# Side-chain requirements of a minibinder against a Bacteroidales DUF3368 protein

The starting design is a 65-residue minibinder with three helices, two of which lie against the target, a DUF3368 domain-containing protein from Bacteroidales. All structures here are modeled, and every effect on binding is a prediction drawn from them, not a measurement.

Target sequence, possibly one domain of the protein: MNITIGDINILFMLQDLNISAEFFALNFEFYITDLLINDIRKSNCKYSIDSFERDKKIHIKKLSIDELQEVISLGRCRKSCCIVETSAIWLAMKLNAIVLSDSKTIAKGQEEELVCQKTEWILTELLNQNIIKREKFEQLTNVLKTIRKKQ

Starting design: MSEKEKKEIYIEKLKSALRFILELMEEEGEEYGEVYELYLEIKAPQAKELFGINLYEIDREVLNE

This is the structural model for those sequences.
């Protein structure tokens, strides 16, 4: 199953929950666009994808000039997100992938064409694939609920 | 195809995308200014790595057309 990272906040949430290693141990193929990587580099958060890329846990799609024009055109034809989020949608369409995002904007755009999944789905998959046990799943679910109430 | 010919084709693609984005800014709105800035940020280091191209010089050429 192919998974595209829909925005950088999903990666930061996984880091805040201290489950980045468990996430990349899921039996999925993970993809991210170079536009999203650029957002990580511009953020004030100390986050590095480099070790996961080096270990082939995530694939970086470097958009060609022509592909970037396709992404721009996709954003024009739909009531879509910003260009970075649109690049993730574009990639998911190419790969027939699930888009991972907690964003309401991406979720709304996906109802018509692609499956969008949130952090809660990730926790469920970690349990279903026996990467975490039920006790840990319940703990993480409760932490996530607390974080979302403060947002 | 020679490396010179590959470089020239790549430059023309860079310019074509720039003209496309600049036209969007004029016709559809200032929100495409964010797309324009992002294009330069992403492609400038790639252009330099691939062929030693300074994308900001290419950008100035397109703006002066």
């Amino acid at each position: 199953m192919n998974i595209t990272i829909g925005d950088i906040n999903i990666l930061f949430m996984l880091q805040d929950l201290n489950i980045s290693a468990e996430f990349f141990a899921l039996n999925f193929e993970f993809y991210i666009t170079d536009l999203l990587i650029n957002d990580i580099r511009k953020s004030n958060c100390k986050y590095s994808i480099d070790s996961f890329e080096r270990d082939k846990k995530i694939h970086i799609k470097k958009l060609s000039i022509d592909e970037l024009q396709e992404v721009i055109s996709l954003g024009r034809c739909r009531k879509s997100c910003c260009i970075v989020e649109t690049s993730a949608i574009w990639l998911a369409m190419k790969l027939n992938a699930i888009v991972l995002s907690d964003s309401k904007t991406i979720a709304k755009g996906q109802e018509e064409e692609l499956v969008c999944q949130k952090t809660e789905w990730i926790l469920t998959e970690l349990l279903n694939q026996n990467i975490i046990k039920r006790e840990k799943f319940e703990q993480l679910t409760n932490v996530l609920k607390t974080i979302r109430k403060k947002q | 195809m020679s490396e010179k010919e590959k470089k020239e084709i790549y430059i023309e693609k860079l310019k074509s995308a720039l003209r496309f984005i600049l036209e969007l800014m004029e016709e559809e709105g200032e929100e495409y200014g964010e797309v324009y800035e992002l294009y330069l940020e992403i492609k400038a280091p790639q252009a330099k790595e691939l062929f030693g191209i300074n994308l900001y010089e290419i950008d100035r050429e397109v703006l002066n057309e």

The binder's first helix follows a helical stretch of the target through I65, Q69, I72 and R76, and forms salt bridges from binder K13 to target D66 and from binder E28 to target R76. The second helix covers target L35, L68 and I83, with polar contacts to target D34, N38, K42 and the backbone of L63.

Each variant carries one mutation in the binder and is compared with the parent sequence, meaning the best design up to that point.

## The central contacts and the third helix

The first variant, F20->W, enlarges a ring in the first helix that rests against target I72. The change seems to help predicted binding, and the variant becomes the parent sequence. Tryptophan keeps I72 and extends to target Q69 and S73. Its broader ring probably covers more of the helix surface, and its mixed character suits a hydrophobic spot with polar neighbors.

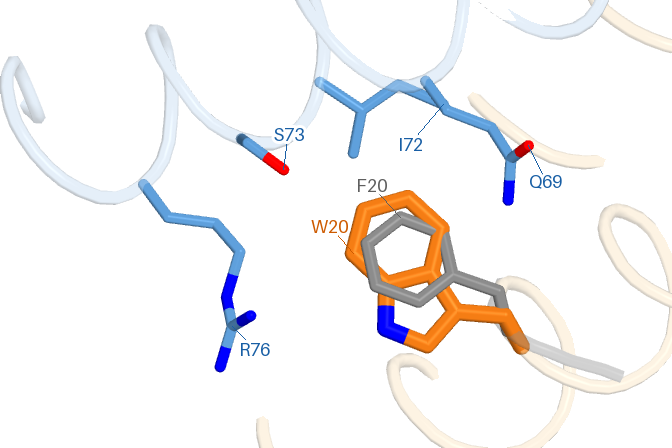
F20->W beside target Q69, I72, S73 and R76, with the old side chain in gray, the new one in orange and target residues in blue. Here and below, any dashes link polar atoms that lie close in one sampled model; the text counts only contacts that most of the models share.

In the second helix, L38->S replaces a leucine that lies against target L35 and I83. By the model's reckoning, this variant is a far weaker binder than the parent sequence. No reliable placement on the target emerges, so its contacts cannot be read. Serine is plausibly too small and polar to cover these hydrophobic side chains.

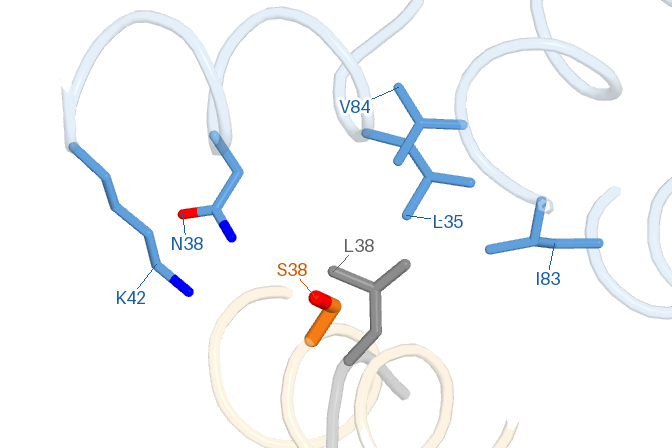
L38->S with target L35, N38, K42, I83 and V84.

L38->T puts threonine in place of the same leucine, beside target L35 and I83. With this mutation, the complex is predicted to hold about as well as before, and the parent sequence stands. Threonine retains both partners. It differs from serine by only a methyl group, which suggests that a modest amount of nonpolar surface is enough here.

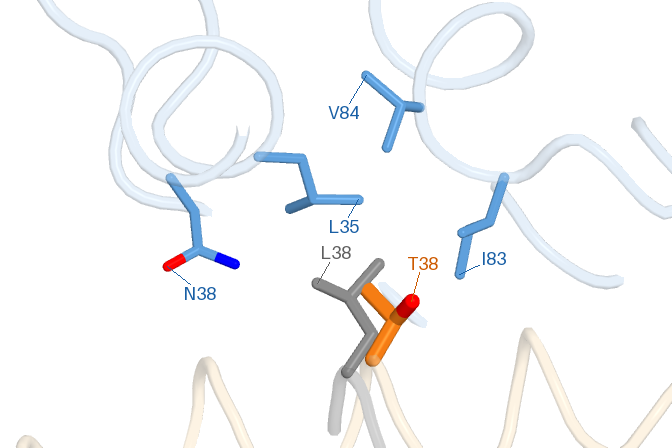
L38->T with target L35, N38, I83 and V84.

D59->N removes a charge from the third helix, where the aspartate has no lasting contact with the target. When it is applied, predicted binding should persist essentially unchanged. Asparagine makes no stable contact either, so the charge at this position appears to matter little.

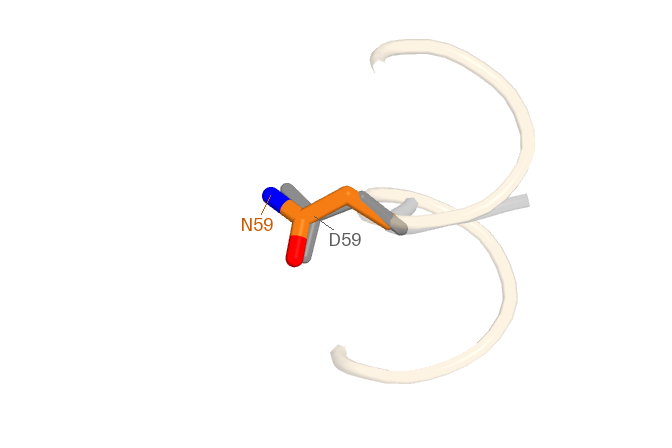
D59->N, with no target residue near enough to be drawn.

## The inner face of the second helix

I42->V shortens a side chain that sits against target D34, L35 and N38. The change seems to do little to predicted affinity and is not retained. Valine reaches the same residues, and binder L38 now also touches target N38. The branched base common to isoleucine and valine probably provides most of the useful contact.

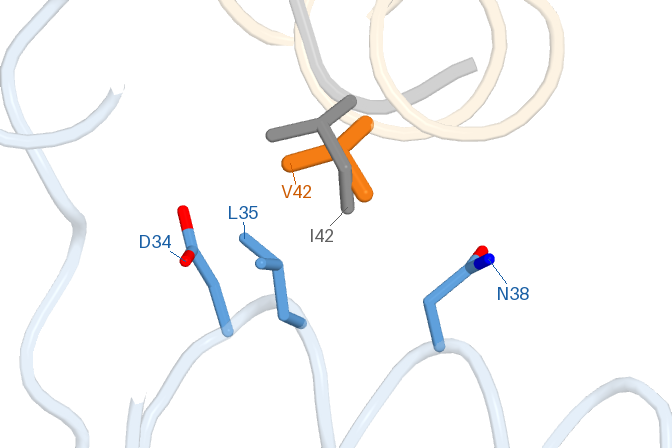
I42->V with target D34, L35 and N38.

K43->R exchanges one positive residue for another, at a lysine that hydrogen-bonds to the backbone of target L63 and leans on target I65. The model makes this variant a much weaker binder than the parent sequence. It cannot place the binder with any certainty, leaving no contacts to explain the loss. One possibility is that arginine's broad guanidinium group fits poorly beside the target loop.

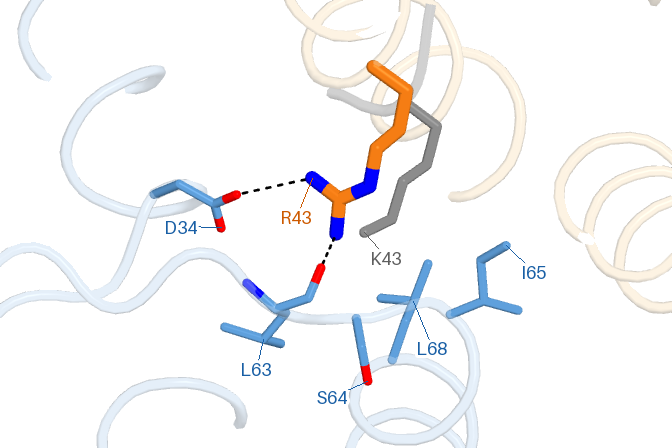
K43->R with target D34, L63, S64, I65 and L68.

V35->L lengthens a small hydrophobic residue that meets target I72 and I83. Owing to this mutation, the modeled complex weakens greatly. Leucine keeps I72 but loses I83, and the binder shifts, separating binder A17 from target Q69, binder Y32 from target R76 and binder I42 from target D34. Leucine branches farther from the backbone than valine, and that shape may disturb the fit of both helices.

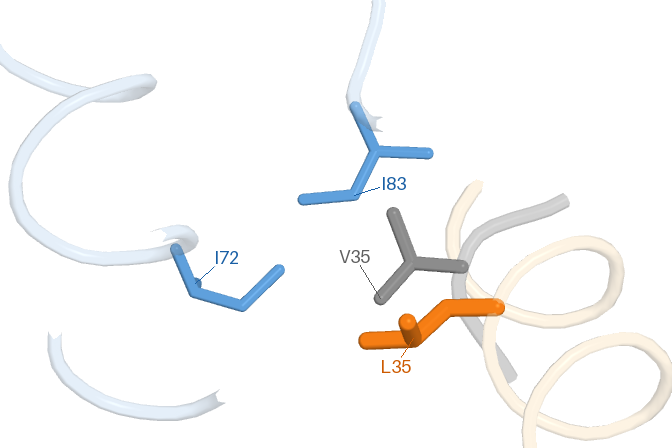
V35->L with target I72 and I83.

## The charged residues of the first helix

E28->M replaces the glutamate that forms a salt bridge with target R76. When this mutation is applied, the hold on the target is expected to weaken sharply. Methionine finds no steady partner, and the binder moves from its former position. An uncharged side chain cannot pair with arginine as a carboxylate does, so the bridge likely helps fix this end of the helix.

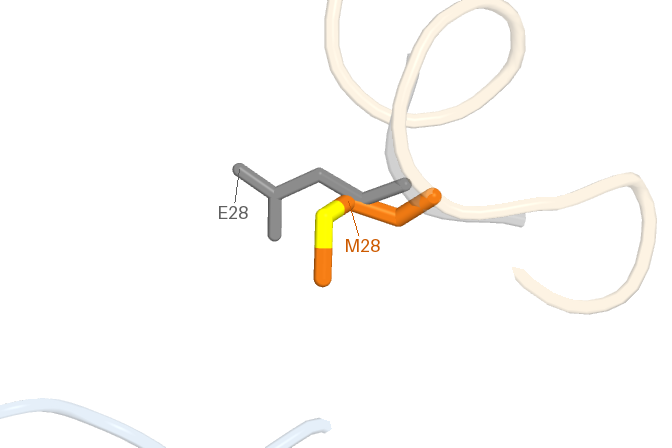
E28->M, with the parent binder superimposed on the variant's pose and no target residue near enough to be drawn.

Toward the other end, K13->E reverses the charge of a lysine that lies along target I65 and pairs with target D66. The change seems to hurt predicted binding severely. Glutamate makes no lasting contact, and binder Y10 and L14 both leave I65. Binder A17 trades target Q69 for I65, while binder L24 picks up target I72. Repulsion from D66, in place of attraction, probably unsettles this part of the helix.

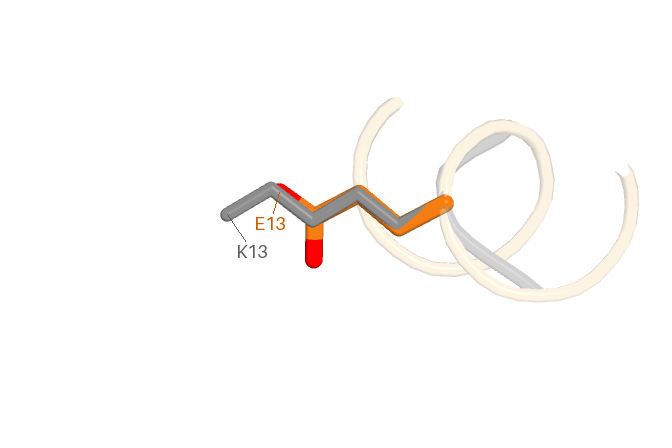
K13->E, with the parent binder superimposed on the variant's pose and no target residue within drawing range.

## Aromatic and polar positions of the second helix

Y39->F removes the hydroxyl from a ring that rests on target L68. By the model's reckoning, the variant is a stronger binder, and it becomes the parent sequence, now carrying both W20 and F39. Phenylalanine touches the same L68, so the contacts alone do not explain the gain. It may be that this hydrophobic site buries the hydroxyl without offering it a hydrogen-bond partner.

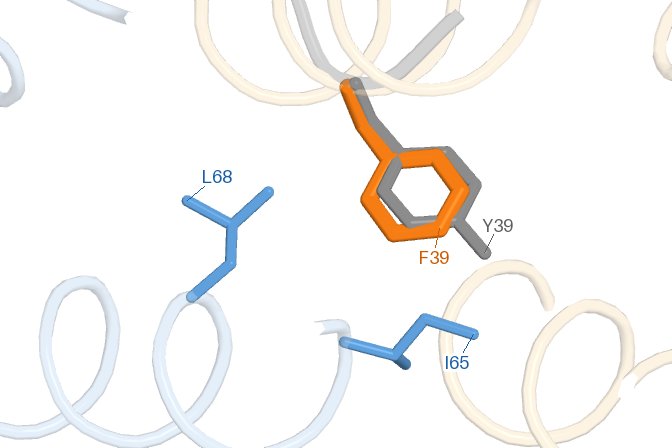
Y39->F with target I65 and L68.

E41->T shortens and neutralizes a glutamate that hydrogen-bonds to target N38 and lies against target K42 in a salt bridge. The complex is predicted to stay about as strong as before, and the mutation is not kept. Threonine only grazes N38, and the bridge is gone. This charge pair evidently contributes little, perhaps because water competes well for both partners.

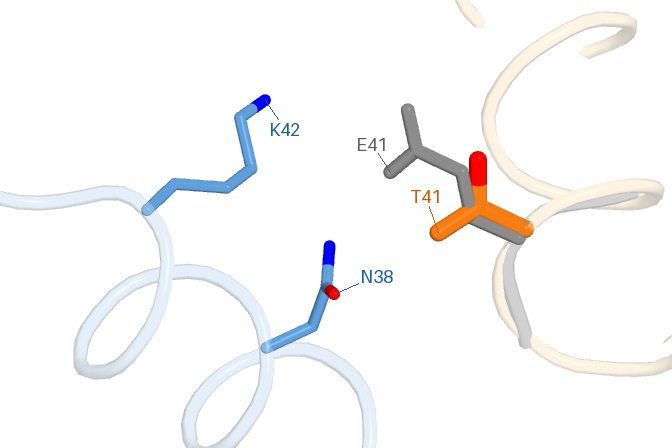
E41->T with target N38 and K42.

Y32->W enlarges the ring that lies against target R76. With it in place, predicted binding should remain much the same, so the parent keeps its tyrosine. Tryptophan holds R76 and adds target I72; binder F39 gains target I65, while binder L38 loses target I83. The gains and the loss may offset one another, and either ring appears to suit the arginine.

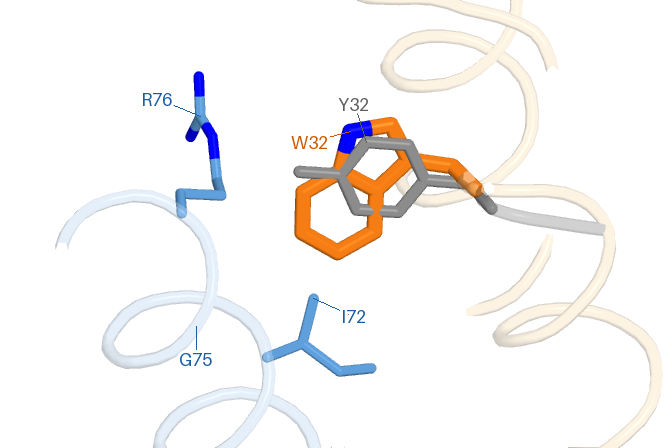
Y32->W with target I72, G75 and R76.

## The hydrophobic face of the first helix

L14->E introduces a charge where leucine lies against target I65. The change seems to hurt predicted affinity. Glutamate holds no steady contact, and the binder adopts a different pose. Burying a carboxylate against isoleucine is costly, which probably makes the original arrangement less favorable.

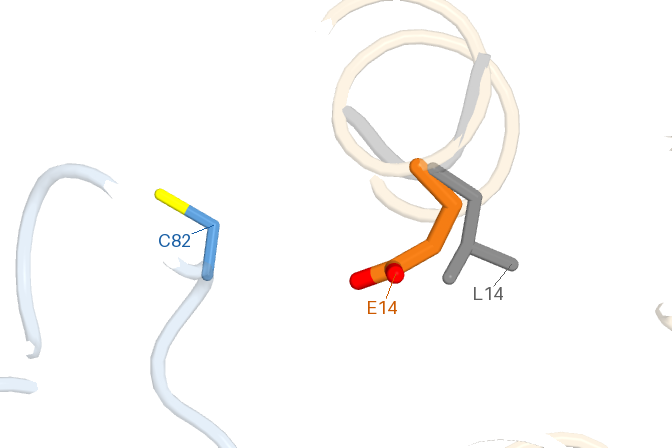
L14->E near target C82, with the parent binder superimposed on the variant's pose.

W20->H puts a smaller, more polar ring in place of the tryptophan spanning target Q69, I72 and S73. The model rates this variant about as good a binder as the parent sequence, which keeps W20. Histidine gives up I72 and S73 but hydrogen-bonds to Q69. Binder K13 also settles against target D66, and binder L38 leaves target I83. A hydrogen bond can apparently substitute for broad coverage; reaching Q69 is what both rings do and the original phenylalanine does not.

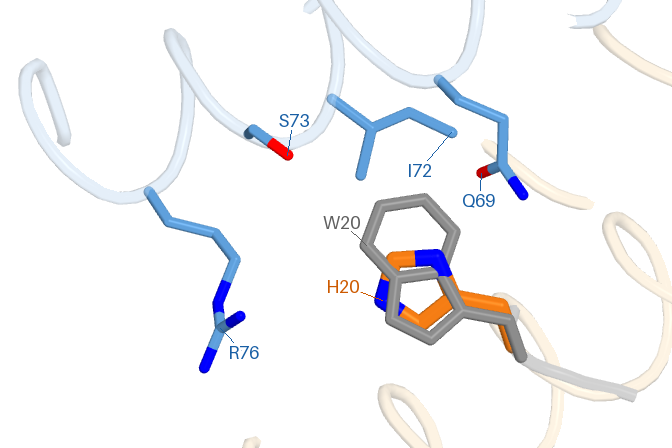
W20->H with target Q69, I72, S73 and R76.

I21->L moves the branch point of a side chain touching target I72. The modeled complex stays about as stable as before, and the parent sequence is unchanged. Leucine keeps I72, while binder F39 gains target I65 and binder L38 loses target I83. This position seems to accept either hydrophobic shape.

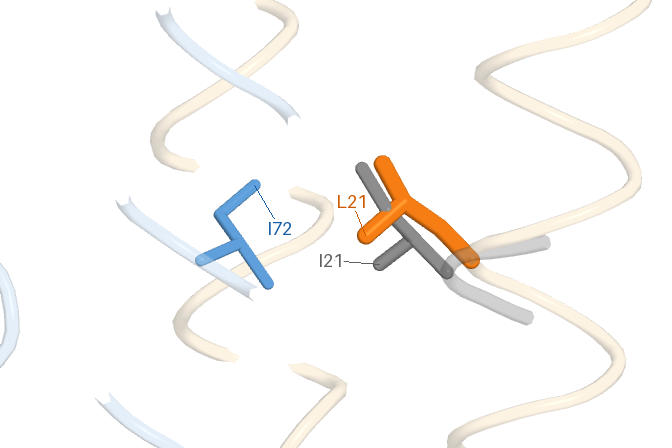
I21->L with target I72.

## The second helix between target D34 and I72

K43->R is now made in the parent containing F39, where the lysine still meets target I65 and the backbone of target L63. Once it is applied, predicted binding should again weaken greatly. This time the contacts can be read: arginine keeps the L63 hydrogen bond, touches target S64 instead of I65 and forms a salt bridge with target D34, while binder I42 loses D34. These plausible interactions do not account for so large a loss, although the bulkier group may crowd the site.

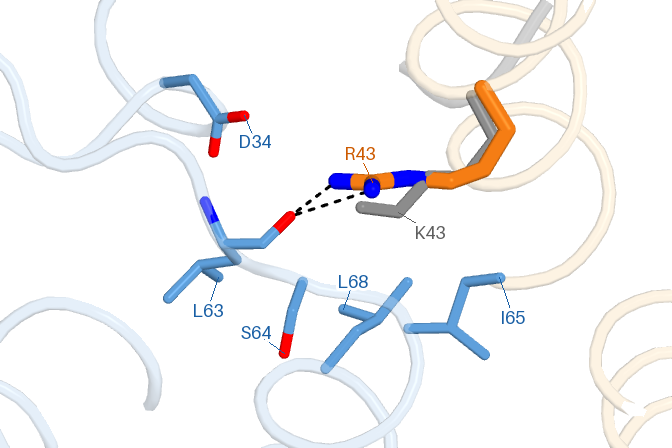
K43->R in the F39 parent, with target D34, L63, S64, I65 and L68.

V35->I adds a carbon to the valine, which in this parent touches target I72. The change seems to leave predicted affinity about where it was and is not carried forward. Isoleucine keeps I72, and binder F39 gains target I65. Isoleucine is as large as leucine but branches at the β-carbon like valine, so shape probably matters more than volume, although leucine was tested in the earlier parent.

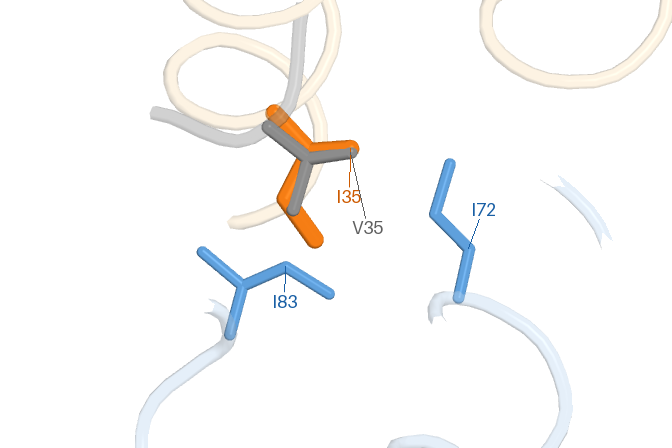
V35->I with target I72 and I83.

L38->Y places a large ring where leucine meets target L35 and I83. By the model's reckoning, this variant is a weaker binder than the parent sequence. Tyrosine hydrogen-bonds to target D34 and touches D34, L35, N38 and L68, and binder E37 gains a salt bridge with target K42. However, binder A17, I21 and Y32 lose target Q69, I72 and R76, respectively. The ring likely makes its local contacts at the cost of prying the binder from that target helix.

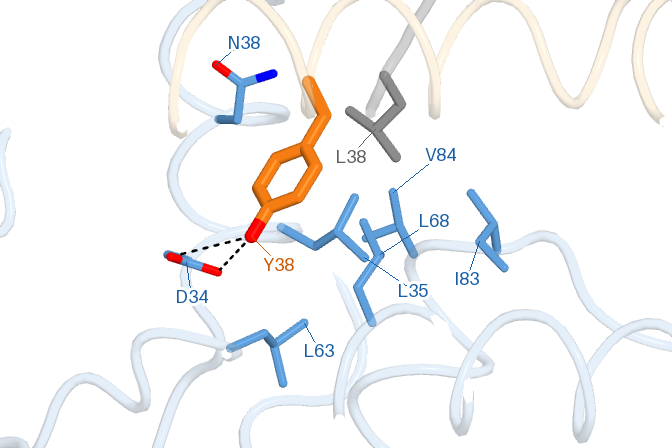
L38->Y with target D34, L35, N38, L63, L68, I83 and V84.

K43->A trims away the side chain that reaches target I65 and the backbone of target L63. The complex is predicted to remain about as strong, and the parent sequence stands. Alanine has no steady contact, but binder Q46 takes up the hydrogen bond to L63. Binder I42 gains target L68, and binder L38 loses target I83. Lysine thus appears dispensable, and arginine's penalty more likely reflects what it adds than what it removes.

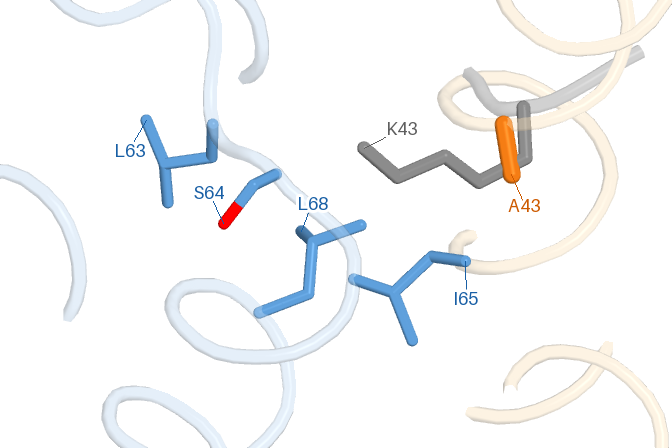
K43->A with target L63, S64, I65 and L68.

## What the target asks of a binder

The best design combines F20->W and Y39->F. It is predicted to bind far better than the starting design, and its interface is modeled with confidence.

Final design: MSEKEKKEIYIEKLKSALRWILELMEEEGEEYGEVYELFLEIKAPQAKELFGINLYEIDREVLNE

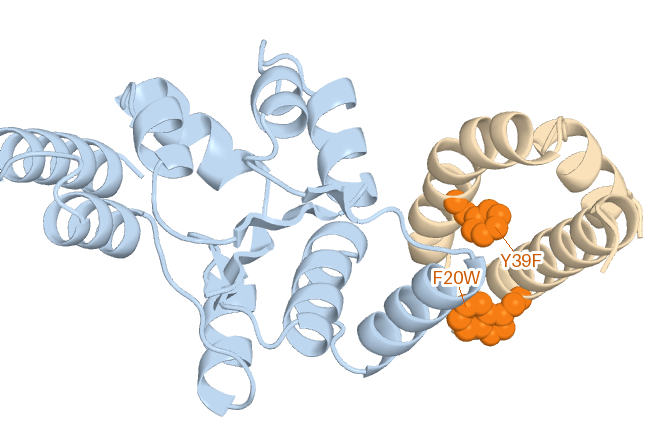
The final complex, with the target in pale blue, the binder in pale orange and the side chains that differ from the start as orange spheres.

The predictions favor a hydrophobic face held between two charge pairs. Binder K13 opposite target D66 and binder E28 opposite target R76 both appear important, whereas the bridge from binder E41 to target K42 can be spared. Between the pairs, the first helix does best with a nonpolar residue at position 14 against target I65, isoleucine or leucine at 21 against target I72, and tryptophan or histidine at 20 to reach target Q69.

On the second helix, the predictions favor phenylalanine over tyrosine at 39, against target L68, and a β-branched valine or isoleucine at 35, against target I72. Target L35 is suited by leucine or threonine at 38 and by isoleucine or valine at 42. Position 32 accepts tyrosine or tryptophan beside target R76, and position 43 accepts lysine or alanine.

The models argue against glutamate at binder positions 13 and 14, loss of the acid at 28, leucine at 35, arginine at 43, and anything as small and polar as serine or as bulky as tyrosine at 38. Added local contacts are no guarantee of better predicted binding, particularly when they cost the binder its seat along target I65 to R76.